# Side-chain swaps in a minibinder for a Hoeflea PilZ domain-containing protein

The target was a PilZ domain-containing protein from Hoeflea.

Target sequence: MDANCPVVLEIYFSDKAQYISVIGRLINISIGGCLITSEYLPWRNVDPDRVDEIVFSRFESICRIYLPWSNLHRISTIRRVGVFTTAVEFDQQLDEKRVETIAAMEKEGARTFKPRNPWKYNKILPRP

Starting binder sequence: NLFFIYLALVSLYRIEFIAQLLFLVESYKIEDGELTEESIEKIRKIGKEGYDEMLKKLENPNSVSYSFEEILEQILKFFQ

Predicted starting complex, target first:
């Protein structure tokens, strides 16, 4: 299903032992995974013909997806990459109703949330 | 698998910071109708404090690749 909501992709850069938190747009979503676009992927400046080689040799394929408007967390696996795109497969499938809700959730969900002091909010465990 | 479970747990502080910064930026855009330079400067000040607090909670603060300014830039572009 087509989507247009914010997404956070967290990936691990093995060479520098660093976590990279990329903010992007969800392009589409299914029960098994999603497609993300971002201008800030760490491999964005690589020759398009070499992106696959560099990503799968230097980055852990296990990653984390967070959809803030849905408060959804998923451990996932990077399956395909482009200069500005990342396709991931979820470790646990979503149900179709949840996918429909996420796909319909553009700016409306965000307009109902207004945190007072967001950095003092400490959530150690992910929400379902 | 234990390594990746550990990664997921450690990443919660980064995710929470980014989520709250996203909501903060959105709240200013909704309230003002647009992101003004004044609103962005307020966001930057509050957000930098939050970024520094996030780093205190991380066992290895050097594990965060993007600076606060880089994270803020990504979020501001999302709302353009």
């Amino acid at each position: 299903m087509d989507a247009n909501c914010p997404v956070v992709l967290e990936i691990y850069f093995s060479d520098k032992a660093q976590y990279i938190s990329v903010i992007g747009r969800l392009i589409n979503i299914s029960i098994g995974g999603c497609l993300i676009t971002s201008e800030y992927l760490p491999w964005r400046n690589v020759d398009p013909d070499r992106v696959d080689e560099i990503v799968f040799s230097r980055f852990e394929s296990i990653c984390r997806i967070y959809l803030p408007w849905s408060n959804l967390h998923r451990i996932s696996t990077i399956r395909r990459v482009g200069v500005f795109t990342t396709a991931v497969e979820f470790d646990q499938q979503l149900d179709e109703k949840r996918v429909e809700t996420i796909a319909a959730m553009e700016k409306e969900g965000a307009r109902t949330f207004k945190p007072r002091n967001p950095w003092k909010y400490n959530k150690i465990l992910p929400r379902p | 698998n234990l390594f990746f479970i550990y990664l997921a747990l450690v990443s919660l502080y980064r995710i929470e910071f980014i989520a709250q910064l996203l909501f903060l930026v959105e709240s200013y855009k909704i309230e003002d109708g647009e992101l003004t330079e004044e609103s962005i400067e307020k966001i930057r000040k509050i957000g930098k404090e939050g970024y520094d607090e996030m780093l205190k909670k991380l066992e290895n603060p050097n594990s965060v690749s993007y600076s606060f300014e880089e994270i803020l830039e990504q979020i501001l572009k999302f709302f353009q």

Nothing was tested at the bench, so all structures and binding effects here are model predictions.

## Leu22 to Thr

Swapping the binder's Leu22 to Thr weakened the modelled interaction relative to the starting design, the first baseline. This first-helix leucine had only grazed target Val8 and Pro68, and the variant could not be placed reliably. A shorter, more polar side chain probably suited that greasy patch poorly.

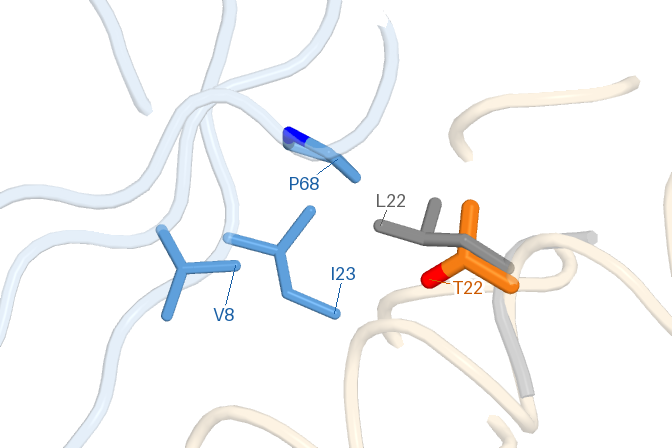
Leu22 to Thr near target Val8, Ile23 and Pro68, with the old side chain gray, the new one orange and target residues blue. Each close-up shows one of several predicted models, with close polar atoms joined by dashes; the discussion ignores those that don't recur across predictions.

## Ile71 to Trp

With Trp replacing Ile71, the modelled interaction got weaker. The isoleucine, in the third helix, had lightly brushed target Ile23. No dependable pose emerged, perhaps because the bulky indole lacked room.

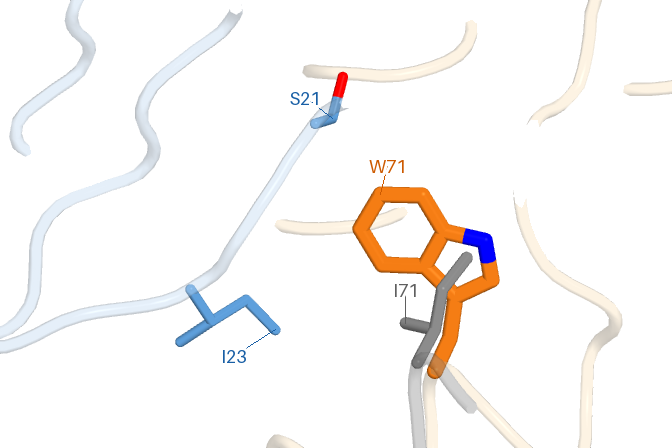
Ile71 to Trp near target Ser21 and Ile23.

## Leu21 to Val, Gln74 to Glu

This pair also weakened the modelled interaction, and left the pose uncertain. Binder Leu21 had rested against target Trp119, while Gln74, in the third helix, had hydrogen-bonded to the backbone of target Ile23. Valine has less reach and glutamate lacks the amide's hydrogen-bond donor, so either swap could have hurt.

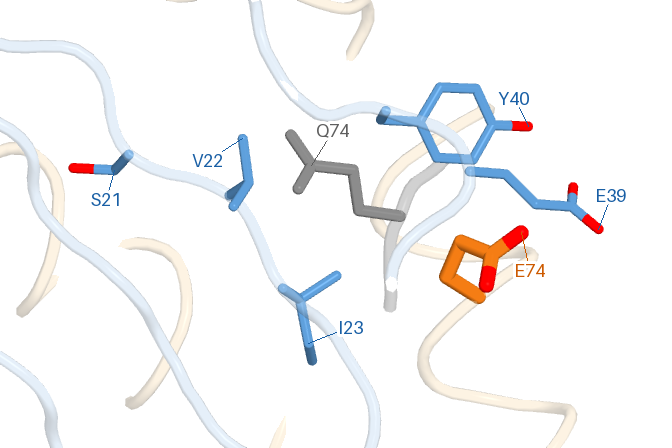
Gln74 to Glu near target Ser21, Ile23 and Tyr40.

## Tyr66 to Gln, Ile75 to Phe

Together these swaps strengthened the modelled interaction and became the baseline. In the binder's loop, Gln66 kept tyrosine's contacts with target Ile20 and Ser21, but its hydrogen bond went to the backbone of Ser21 instead of Tyr40. Phe75 lay against target Ile23, as isoleucine had. The pose shifted too, bringing binder Leu22 against target Ile23 and Trp69, so neither swap could be credited alone.

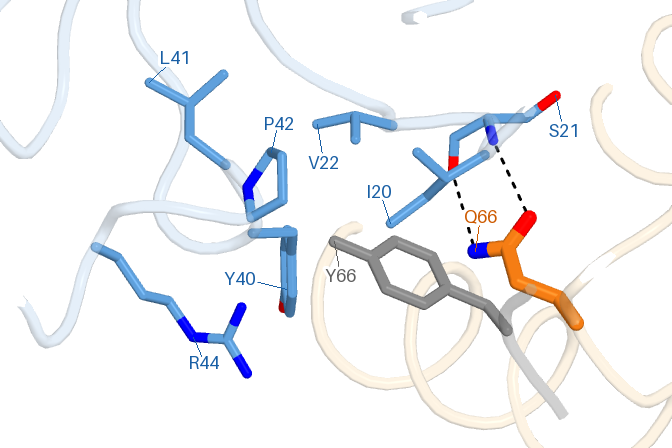
Tyr66 to Gln near target Ile20, Ser21 and Tyr40.

## Phe4 to Tyr, Ile18 to Lys, Phe23 to Glu, Gln74 to Glu

The modelled interaction became much weaker, with no trustworthy pose. Binder Ile18 had touched target Val8, and Phe23 had nestled against target Pro68, Trp69 and Phe113, so charges were probably unwelcome there. Phe4 had met target Ile62 and Ile75, and Gln74 had bonded to the backbone of target Ser21 and Ile23.

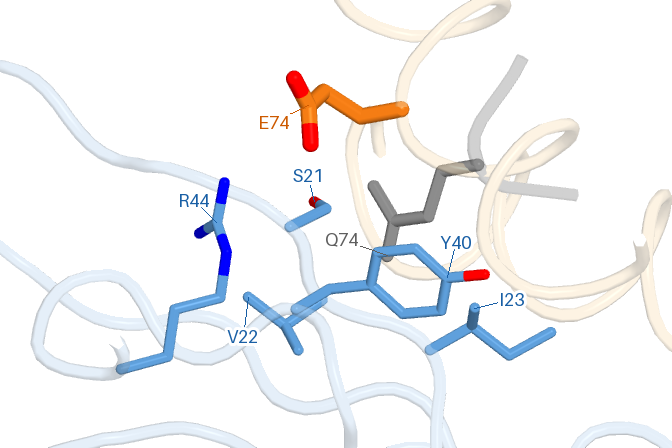
Gln74 to Glu near target Ser21, Ile23 and Tyr40, overlaid on the baseline pose.

## Phe17 to Gln, Gln74 to Glu

These swaps sharply weakened the modelled interaction, and the binder's placement was unresolved. Its Phe17 had made no consistent target contact in the baseline, which made the loss of the Gln74 amide the likelier cause, though not an isolated one.

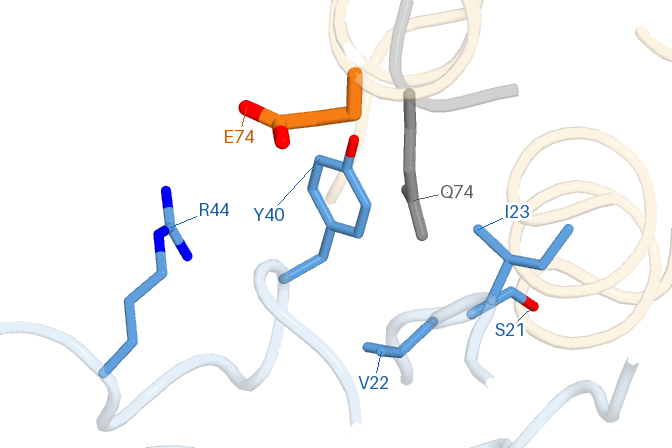
Gln74 to Glu beside target Ser21, Val22 and Ile23, overlaid on the baseline pose.

## Arg14 to Leu, Ser65 to Pro

A much weaker modelled interaction followed, without a settled pose. Binder Arg14 had leaned on target Tyr19 and hydrogen-bonded to Ser21, and the binder's loop residue Ser65 had paired backbone to backbone with that same tyrosine. Leucine's side chain cannot hydrogen-bond and proline has no backbone NH, so both links were plausibly at risk.

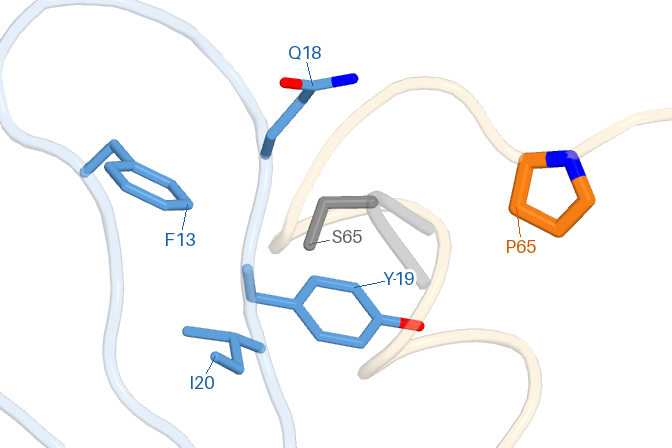
Ser65 to Pro near target Gln18, Tyr19 and Ile20, overlaid on the baseline pose.

## Lys42 to Ala, Gln74 to His

Here the modelled interaction weakened greatly and the pose was again unreliable. Lys42, in the binder's second helix, had no regular target partner. Histidine can donate hydrogen bonds, but its ring may not have matched glutamine's reach to the target backbone.

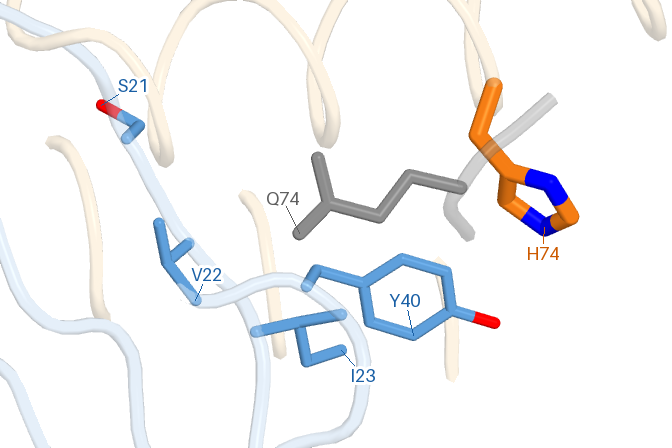
Gln74 to His near target Ser21, Ile23 and Tyr40, overlaid on the baseline pose.

## Phe3 to Tyr

Changing Phe3 to Tyr made the modelled interaction stronger, and the swap was kept. Near the binder's N-terminus, phenylalanine had touched target Glu60, whereas tyrosine found no lasting partner. The contacts did not explain the gain.

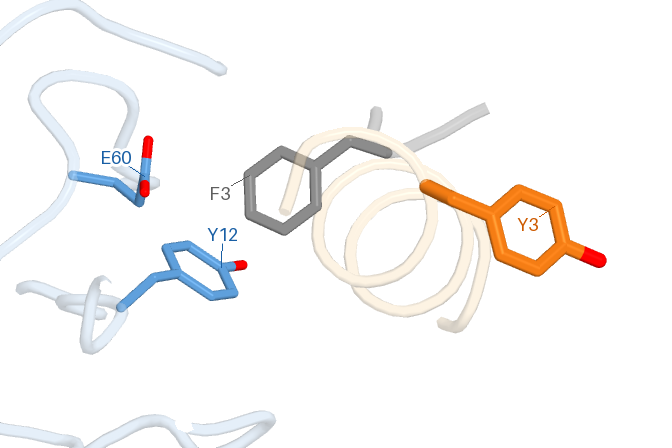
Phe3 to Tyr near target Tyr12 and Glu60.

## Glu26 to Ser, Gln74 to Glu

The modelled interaction was far weaker for this variant, which had no credible pose. Binder Glu26 had lain against target Trp69. As in the earlier Glu74 variants, a carboxylate replaced an amide bonded to the target backbone, making that swap the stronger suspect.

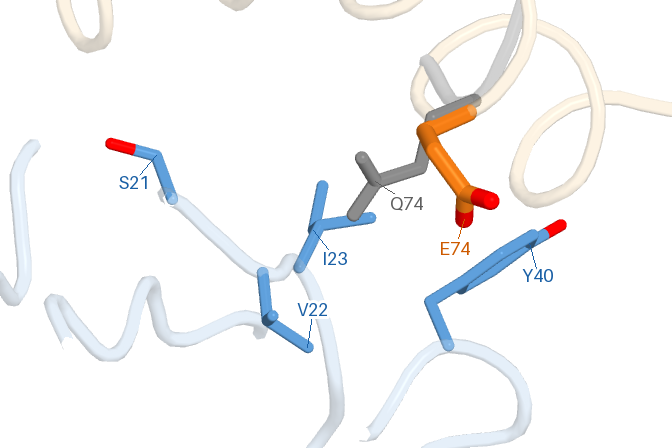
Gln74 to Glu near target Ser21, Ile23 and Tyr40, overlaid on the baseline pose.

## Phe4 to Met, Gln66 to Ile

This combination left the modelled interaction much weaker. Binder Phe4 had only skimmed target Tyr12, and methionine made no stable contact. Ile66 lost glutamine's contact with target Ile20 and its hydrogen bond to the Ser21 backbone, and binder Gln74 lost its bond to that backbone too. This suggested that the strand edge needed polar partners.

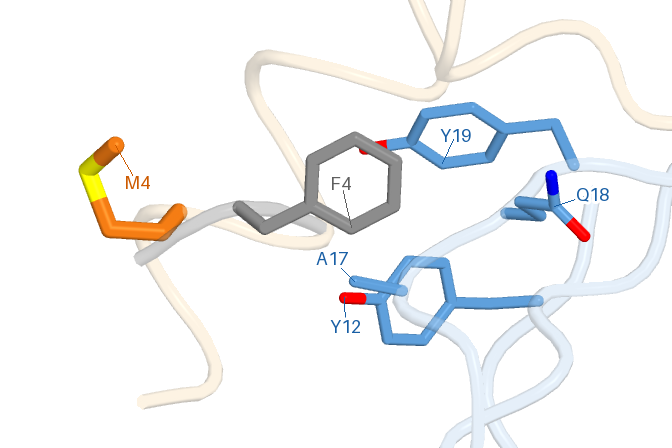
Phe4 to Met near target Tyr12, Gln18 and Tyr19.

## Phe4 to Trp, Arg14 to Lys, Leu22 to Tyr, Glu31 to Val

These swaps weakened the modelled interaction substantially. Binder Trp4 gained contacts with target Tyr12, Glu60 and Ile62, and Val31 met target Arg116. However, Lys14 lacked arginine's salt bridge to target Glu10, and Tyr22 gave up target Ile23 and Trp69 while reaching Pro6. The new peripheral contacts apparently could not offset the central losses.

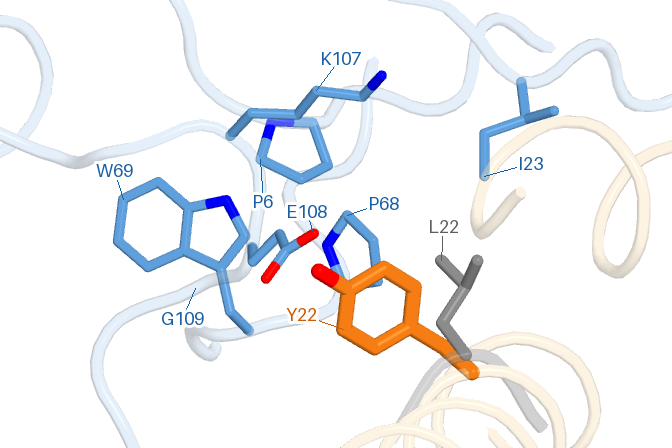
Leu22 to Tyr near target Pro6, Ile23, Pro68 and Trp69.

## Leu22 to Asn, Phe23 to Met

The modelled interaction weakened with this pair, and the pose moved. Binder Asn22 retained only target Pro68, losing Ile23 and Trp69, while Met23 traded target Trp69 and Arg111 for Arg116. Like threonine, asparagine was probably too short and polar for position 22.

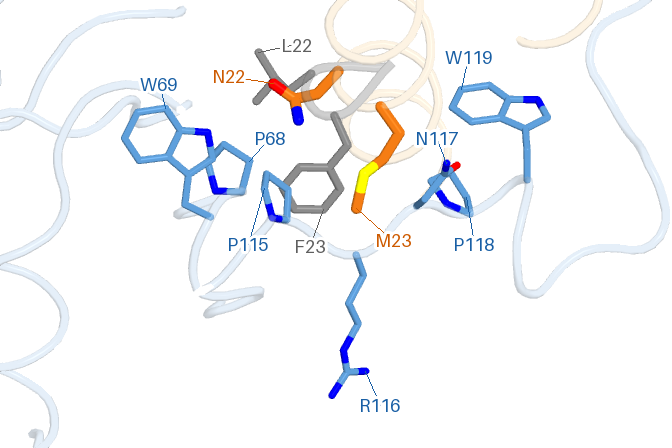
Phe23 to Met and Leu22 to Asn near target Pro68, Trp69 and Arg116.

## Phe78 to Arg

Replacing Phe78 with Arg was enough to make the modelled interaction far weaker. Near the end of the binder's third helix, the ring had covered target Pro6, Ile23, Gly24 and Arg25, and arginine kept only the first two. It probably covered this surface less well and brought unfavorable charge toward target Arg25.

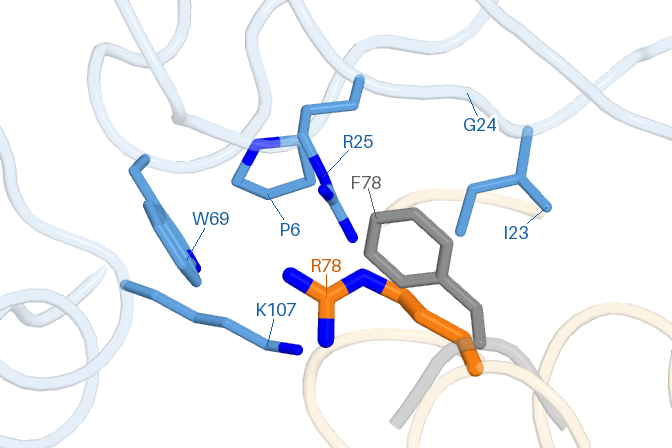
Phe78 to Arg near target Pro6, Ile23, Gly24 and Arg25.

## Ile18 to Tyr, Leu22 to Met, Glu26 to Ser, Glu31 to Gln

This set gave a stronger modelled interaction and became the baseline, with a shifted pose. Binder Tyr18 kept target Val8, added Tyr66 and hydrogen-bonded to Glu10 and Ser21, its ring and hydroxyl seemingly suiting that mixed surface. Met22 added target Pro6 to leucine's contacts, Ser26 bonded to the target Glu108 backbone, and Gln31 met target Pro115. The credit could not be divided, but Ser26 was evidently tolerable here.

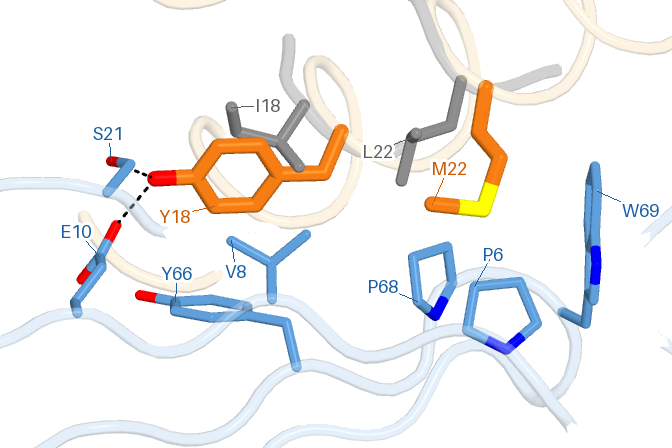
Ile18 to Tyr and Leu22 to Met near target Pro6, Val8, Glu10, Ser21 and Trp69.

## Ala8 to Ser, Phe75 to Tyr

The modelled interaction grew stronger, and both swaps were carried forward. Binder position 8 had no persistent target contact before or after, and Tyr75 stayed against target Ile23. Elsewhere, binder Gln20 gained hydrogen bonds to the backbone of target Asn117 and Trp119, so the benefit may have been indirect.

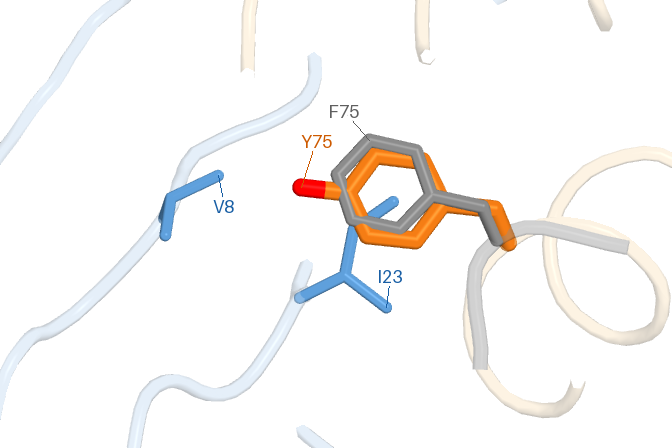
Phe75 to Tyr near target Val8 and Ile23.

## Tyr18 to Ile, Tyr75 to Thr

Exchanging both tyrosines made the modelled interaction much weaker and shifted the pose. Binder Ile18 still touched target Val8 and Ser21 and added Ile23, but lost Tyr66 and the hydrogen bond to Glu10. The smaller Thr75 remained against target Ile23. Either missing ring could have mattered.

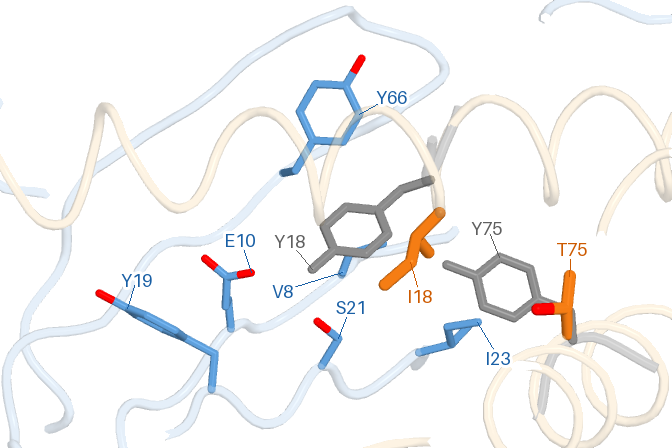
Tyr18 to Ile and Tyr75 to Thr near target Val8, Glu10, Ile23 and Tyr66.

## What this target wants from a binder

The best design was the variant that introduced Ser8 and Tyr75, with a confidently modelled interface and a predicted interaction far stronger than at the start.

Final binder sequence: NLYFIYLSLVSLYRIEFYAQLMFLVSSYKIQDGELTEESIEKIRKIGKEGYDEMLKKLENPNSVSQSFEEILEQYLKFFQ

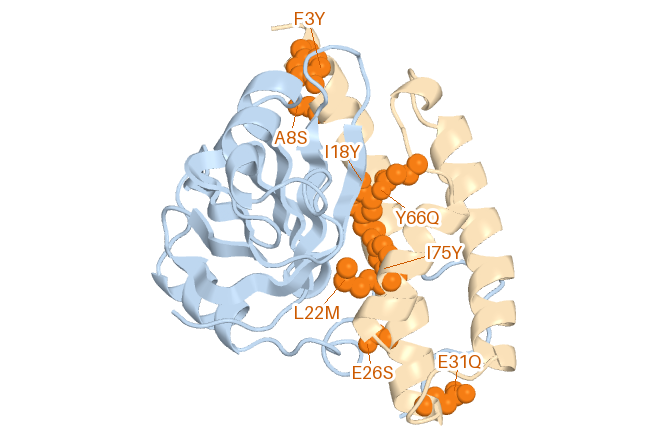
The final complex, with the target pale blue, the binder pale orange and side chains that differ from the start as orange spheres.

Along the target strand from Tyr19 to Ile23, the predictions favored hydrogen bonds to the backbone, supplied by binder Ser63, Ser65, Gln66 and Gln74. Beside them, they favored Arg14 and Tyr18 as partners for target Glu10.

The nonpolar surface around target Pro6, Ile23, Pro68 and Trp69 suited Leu or Met at binder position 22, an aromatic ring at 75 and Phe at 78. Binder Phe17, Gln20, Leu21 and Leu24 gathered around target Trp119, and Phe23 lay along the same target loop, although none of these was tested alone.

The clearest swaps to avoid were Arg at binder position 78, Thr at 22 and Trp at 71, each of which weakened predicted binding by itself. Replacing Gln74, or introducing Pro65 or Ile66, also accompanied weaker predictions, though always alongside other swaps.